# Side chain replacements in a minibinder against TusA

The target is the sulfurtransferase TusA from Moraxellaceae.

Target sequence: MSQNTEQADKQTYEQTPNHTLDTKGLICPEPVMLLHKTIRKAAGGECIEVLATDPATTRDIPNFCRHLGHTLSLEQTLEDGSYRYLIIKKN

Starting minibinder: NNSGYVSDAEMEEYFDIYEEFEDLVEKDPRRARRLARRLLRMARRFKRAKKISPSAKRALRFMARELAEEVADFPGVSELIKLINEVLAAQ

All structures and effects described here come from computational prediction and may differ from what real binding experiments would show.

1. With D23E+F62I+E70K, predicted binding is much weaker. In the starting design, the binder's Phe62, on helix 3, rests against the target's Met33 and Leu34. Its Glu70 forms salt bridges with the target's Lys37 and Lys41, while Asp23 on helix 1 only grazes the target's Arg40. Losing an aromatic ring and putting a positive charge beside lysines could both hurt, but the mutant has no reliable placement on the target, so its contacts cannot settle the cause.

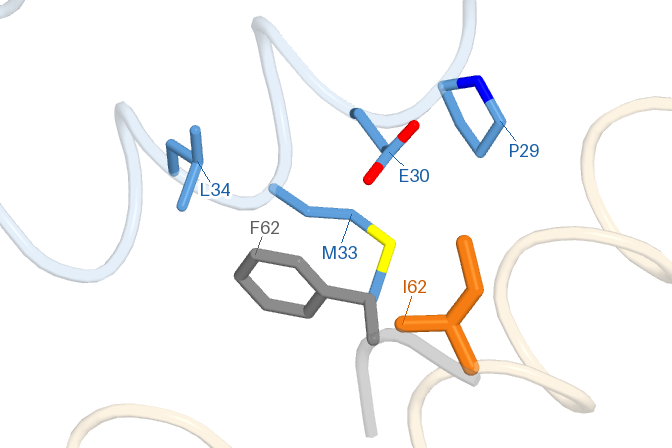
F62I near the target's Pro29, Glu30, Met33 and Leu34, with the old side chain in gray, the new one in orange and target residues in blue. The close-ups each come from a single predicted structure, whose polar contacts are dashed; the text goes by what most predictions agree on, which may be fewer bonds.

2. E22D makes predicted binding much weaker. The binder's Glu22, on helix 1, lies against the target's Arg40, and the shorter Asp22 forms a salt bridge with it instead. That sounds like a good trade, but side chain length and packing may matter more here than pairing charges. The starting design remains the parent sequence.

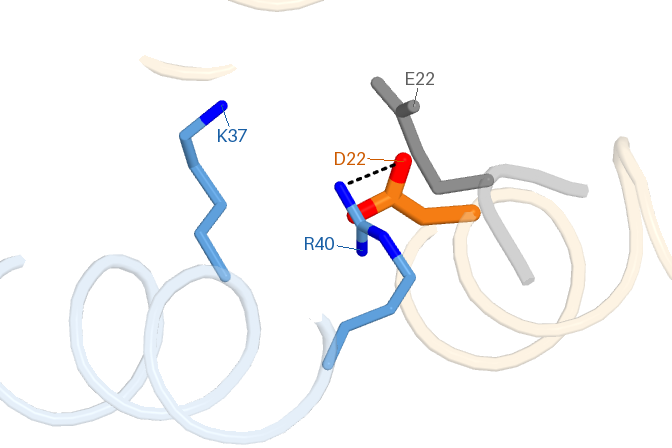
E22D with the target's Lys37 and Arg40.

3. Predicted binding is stronger for E22M+R33E. Like the glutamate before it, the binder's Met22 leans on the target's Arg40, and a long, uncharged side chain plausibly suits the hydrocarbon stretch of an arginine. Binder position 33, on helix 2, has no lasting target contact as either residue. Met22 is the more obvious explanation, although the replacements are not tested separately. Both enter the parent sequence.

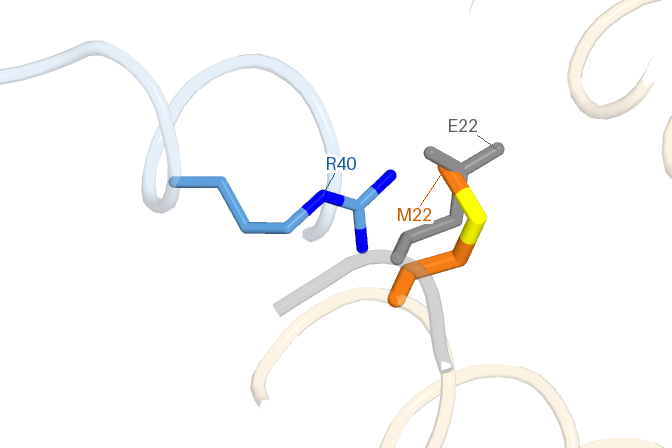
E22M beside the target's Arg40.

4. D16N leaves predicted binding about the same. Neither Asp16 nor Asn16, on the binder's helix 1, keeps up a contact with the target, so removing the charge appears to matter little in this setting. The parent sequence is unchanged.

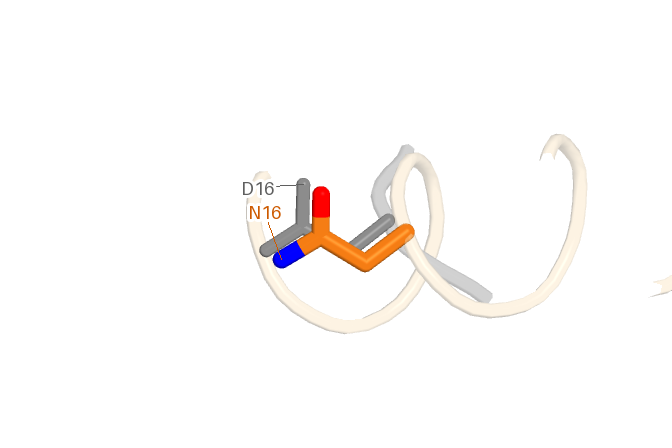
D16N, with no target residue close enough to draw.

5. For E66D+E69I+E70F, predicted binding is far weaker. These glutamates on the binder's helix 3 face target lysines: Glu66 packs against Lys37 and forms a salt bridge with it, Glu69 brushes the same residue, and Glu70 pairs with Lys41. Shortening one acid and making the others hydrophobic probably spoils the charge match, though the model cannot dock this mutant with any certainty.

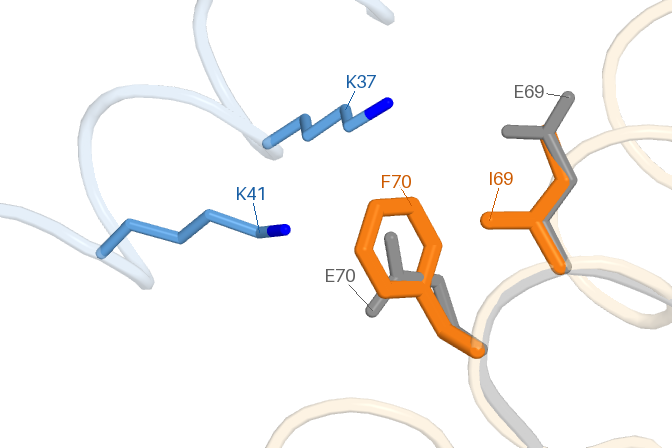
E70F and E69I with the target's Lys37 and Lys41, the mutant laid onto the earlier design's pose.

6. F15L gives stronger predicted binding. On the binder's helix 1, Leu15 takes over the contact that Phe15 makes with the target's Met33. Elsewhere, the binder's Ala59 stops packing against Met33 and its Arg65 loses a salt bridge to the target's Glu30. The contacts alone do not explain the gain, though a smaller hydrophobic side chain may fit more comfortably. Leu15 joins the parent sequence.

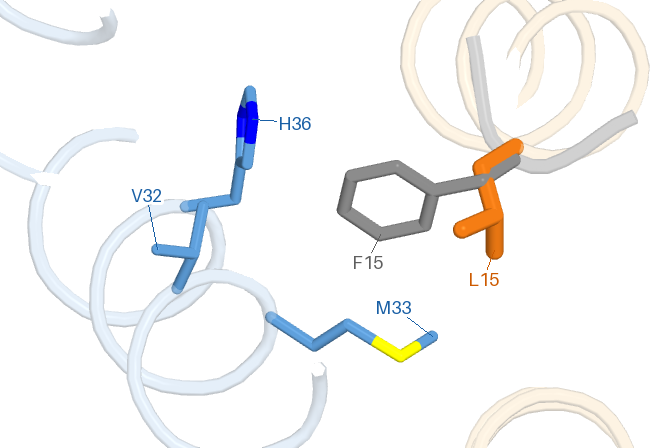
F15L with the target's Val32, Met33 and His36.

7. With D16N+E19Y+K47A, predicted binding is stronger. The binder's Glu19, on helix 1, touches the target's His36 and forms a salt bridge with Arg40. Tyr19 gives up that bridge but nestles among Met33, His36, Phe64 and Leu68, a largely hydrophobic patch well suited to a ring, and adds a backbone hydrogen bond to His36. The binder's Asn16 now reaches the target's His67, while position 47 on helix 2 stays out of contact.

Nearby, the binder's Glu12 gains a salt bridge to the target's Arg59, and Met22 gains packing against His36 and a backbone hydrogen bond to Arg40, although Asp23 no longer packs against that arginine. Tyr19 looks like the main contributor, especially as D16N did little alone, but this mutant does not isolate it. All three replacements are carried forward.

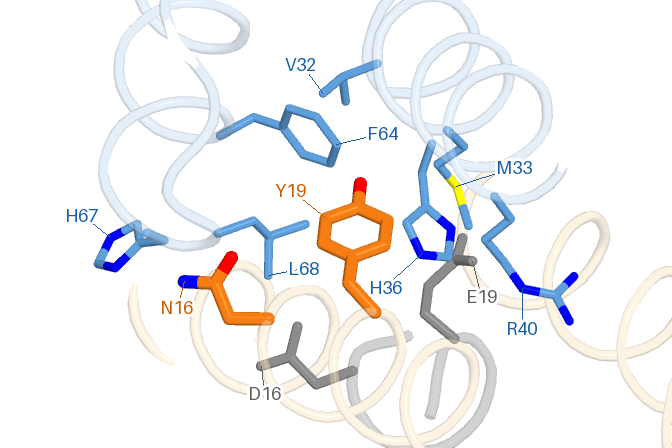
E19Y and D16N with the target's Val32, Met33, His36, Arg40, Phe64, His67 and Leu68.

8. D23W+E66R leads to much weaker predicted binding. In the parent sequence, the binder's Asp23 hydrogen bonds to the target's His36, and Glu66 pairs with Lys37. A bulky tryptophan may crowd the first site, and an arginine would be expected to repel the lysine. No dependable complex emerges, so both ideas remain inferences.

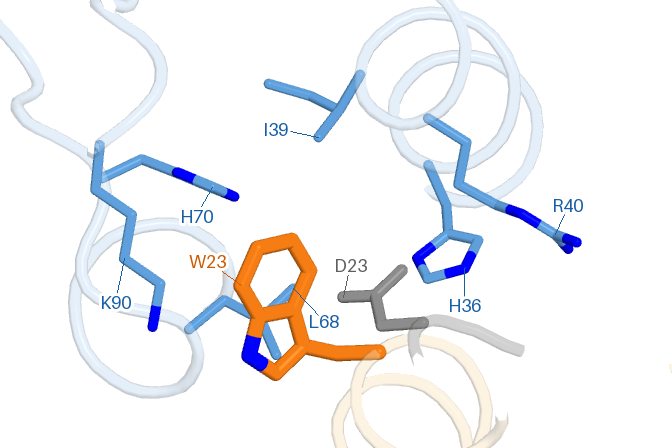
D23W with the target's His36, Ile39, Arg40, Leu68, His70 and Lys90.

9. Predicted binding is far weaker with F62A alone. The binder's Ala62 still touches the target's Met33 but cannot reach Leu34 as the phenylalanine does. The effects spread to helix 1, where Leu15 leaves Met33, Tyr19 and Asp23 lose their hydrogen bonds to His36, and Glu12 comes close to the target's like-charged Asp60. The ring at position 62 seems to help seat the whole binder.

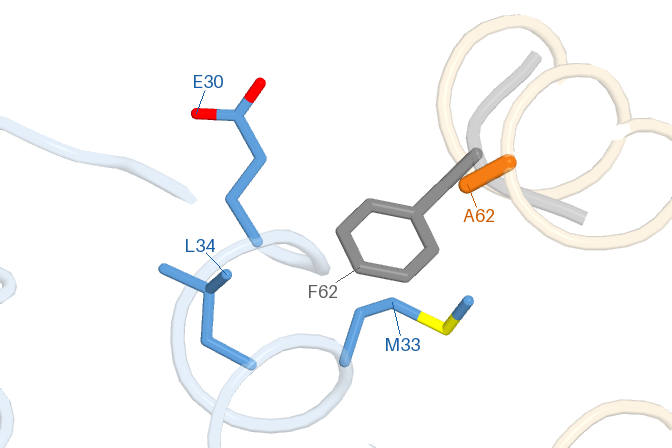
F62A with the target's Glu30, Met33 and Leu34.

10. E12R+D23V+F62I has weaker predicted binding. The binder's Arg12 cannot keep the salt bridge that Glu12 makes with the target's Arg59, and Val23 trades the hydrogen bond to His36 for a faint touch on Arg40. Ile62 contacts the target's Glu30 and Met33 but misses Leu34. New salt bridges from the binder's Glu69 and Glu70 to Lys37 apparently do not compensate. Each replacement removes a contact, so the cost may be shared.

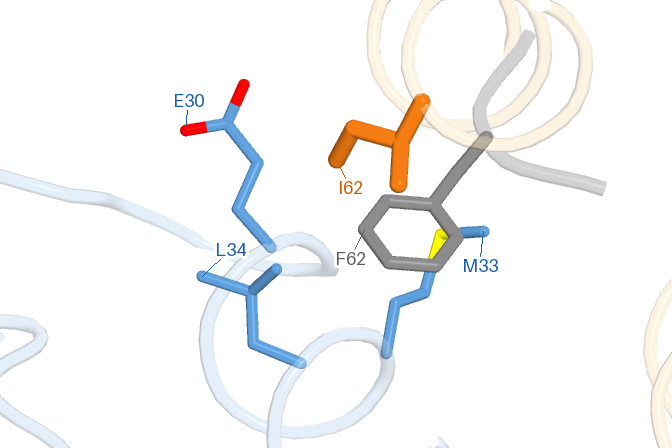
F62I with the target's Glu30, Met33 and Leu34.

11. L39M makes no real difference to predicted binding. This position on the binder's helix 2 has no steady contact with the target before or after, which fits a neutral exchange between similar hydrophobic residues. The parent sequence keeps Leu39.

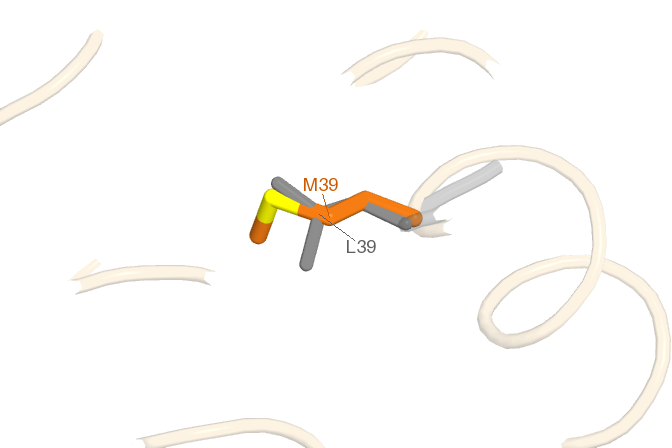
L39M, with no target residue near enough to be shown.

12. For R58L+A59R+E70W, predicted binding is much weaker. The binder's Arg58, on helix 3, lies along the target's Ile27 and hydrogen bonds to the backbone of Cys28, a bond that a leucine side chain cannot make. Ala59 sits just beside the target's Pro29 and Met33, where arginine may be too large, and Glu70 by now only skims Arg40. The mutant's position on the target is too uncertain to show which replacement matters most.

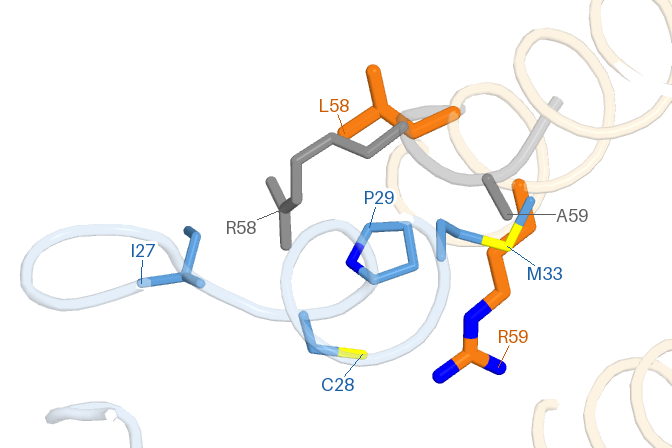
R58L and A59R with the target's Ile27, Cys28, Pro29 and Met33.

13. L15T+S55A makes predicted binding weaker. The binder's Thr15, shorter and more polar than leucine, loses the contact with the target's Met33. Position 55 on helix 3 just brushes the target's Cys28 and Pro29 as either serine or alanine. The binder's Tyr18 also loses its packing against Met33, and Glu12 its salt bridge. Thr15 is the likelier cause, though it is not tested alone.

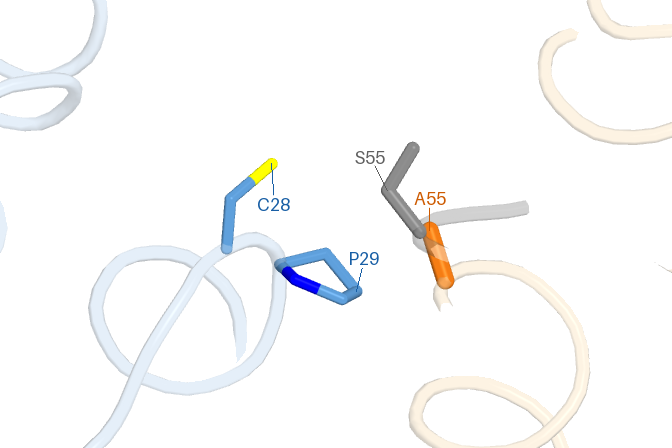
S55A beside the target's Cys28 and Pro29.

14. Predicted binding becomes far weaker with E66P+E70A. Proline removes the acid that pairs with the target's Lys37, and probably also distorts the binder's helix 3, since it has no backbone NH to donate a hydrogen bond. Ala70 removes another negative charge, near the target's Arg40. The model finds no convincing way to place this mutant.

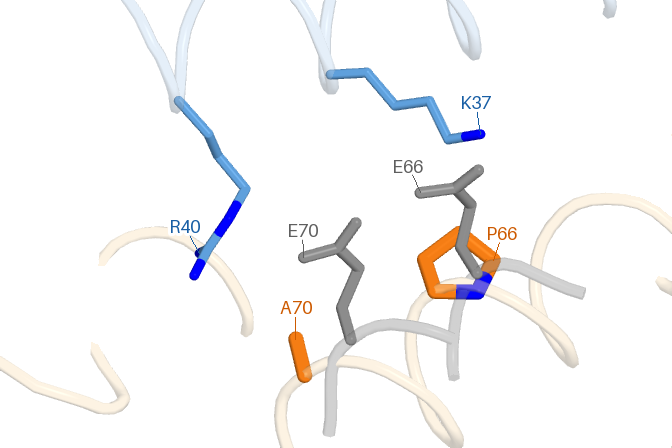
E66P and E70A with the target's Lys37 and Arg40.

15. M22R+F62Y gives much weaker predicted binding. The binder's Arg22 still lies against the target's Arg40, but brings like charges together and loses the contact that Met22 makes with His36. Tyr62 keeps the packing against the target's Met33 and Leu34. Repulsion at position 22 is the more visible problem, although the added hydroxyl at position 62 could also carry a cost.

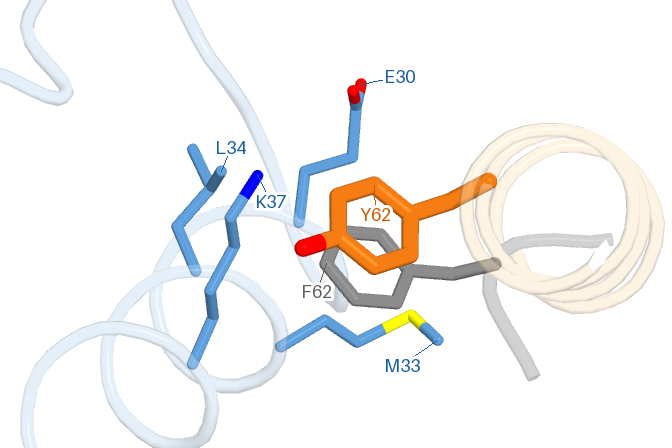
F62Y with the target's Glu30, Met33, Leu34 and Lys37.

16. With F62N+E70Q, predicted binding is much weaker. The binder's Asn62 touches the target's Met33 and hydrogen bonds to Lys37, but lets go of Leu34. Gln70, like the glutamate, hardly meets Arg40. The binder shifts on the target, bringing its Asp8 and Met11 against the target's Cys28 and Pro29 and breaking the salt bridge from Glu12 to Arg59. In line with F62A, a polar contact seems a poor substitute for the ring.

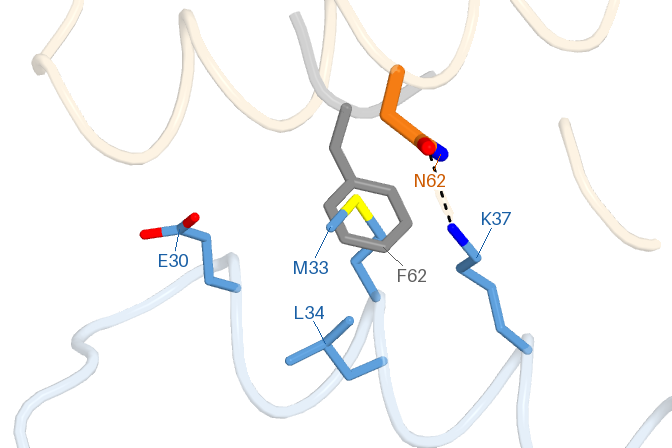
F62N with the target's Glu30, Met33, Leu34 and Lys37.

17. Y19W on its own makes predicted binding far weaker. The binder's Trp19 keeps contact with the target's Met33 and His36 and hydrogen bonds to the latter, but it misses Phe64 and Leu68, which tyrosine reaches. Neighboring binder residues lose contacts too: Glu12 with Arg59, Tyr18 with Met33 and Met22 with His36. The broader indole ring probably has the wrong shape for this patch.

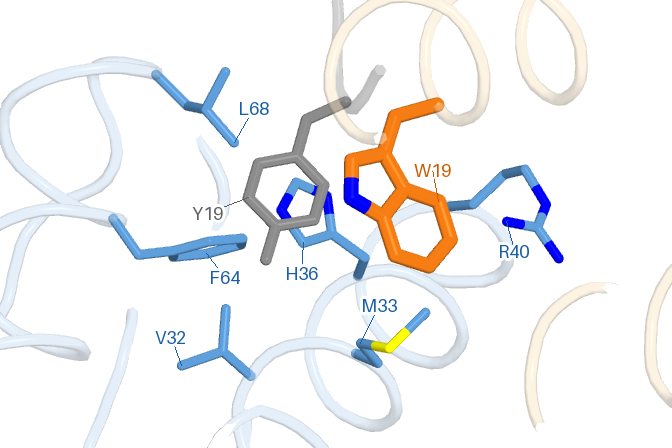
Y19W with the target's Val32, Met33, His36, Arg40, Phe64 and Leu68.

18. Predicted binding is much weaker for L15S+M22Y+F62L. The binder's Ser15 loses the target's Met33, and Leu62 keeps Met33 but falls short of Leu34. Tyr22 packs against the target's His36 and Arg40 as methionine does, though without the backbone hydrogen bond. The salt bridge from the binder's Glu66 to Lys37 also disappears. The lost packing at positions 15 and 62 echoes earlier mutants, but the effect cannot be assigned to a single replacement.

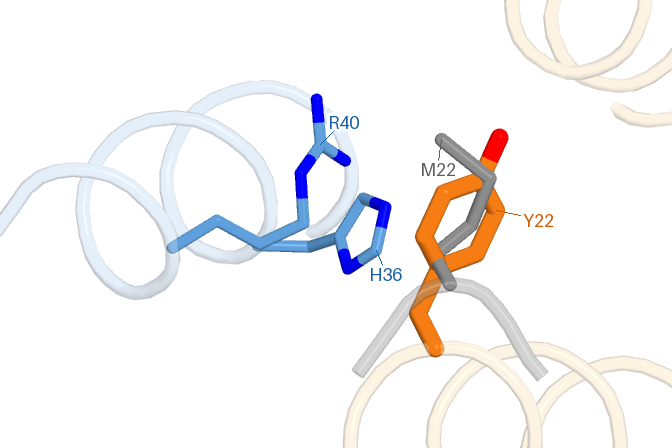
M22Y with the target's His36 and Arg40.

The best design overall is mutant 7, which differs from the start by F15L+D16N+E19Y+M22 in place of Glu22, along with R33E+K47A on helix 2. Its predicted binding is much stronger than that of the starting design, and its interface is modelled with confidence.

Final sequence: NNSGYVSDAEMEEYLNIYYEFMDLVEKDPRRAERLARRLLRMARRFARAKKISPSAKRALRFMARELAEEVADFPGVSELIKLINEVLAAQ

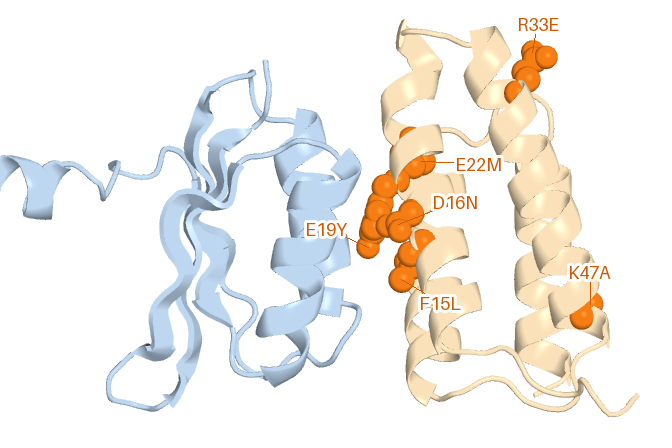
The whole final complex, with the target in pale blue, the binder in pale orange and the side chains that differ from the start as orange spheres.

The predictions favor a binder that covers the target's Met33 and its neighbors with hydrophobic side chains of the right shape. On helix 3, that means phenylalanine at position 62, spanning Met33 and Leu34. On helix 1, it means leucine at 15 and tyrosine at 18 against Met33, tyrosine at 19 reaching across to His36, Phe64 and Leu68, and methionine at 22 along His36 and Arg40.

Around this core, the favored design places Glu12 opposite the target's Arg59, Asn16 against His67, Asp23 at His36, Arg58 on the loop at Ile27 and Cys28, and Glu66 against Lys37. The evidence for these is less direct, because their contributions to the final interface are not tested one at a time.

The predictions argue most clearly against alanine at binder position 62, tryptophan at 19 and aspartate at 22. Combined replacements also suggest avoiding other substitutes for Phe62, small polar residues at 15, proline within helix 3, and positive charges facing the target's Lys37, Arg40 or Arg59. On this surface, an extra salt bridge or hydrogen bond is not expected to make up for lost packing.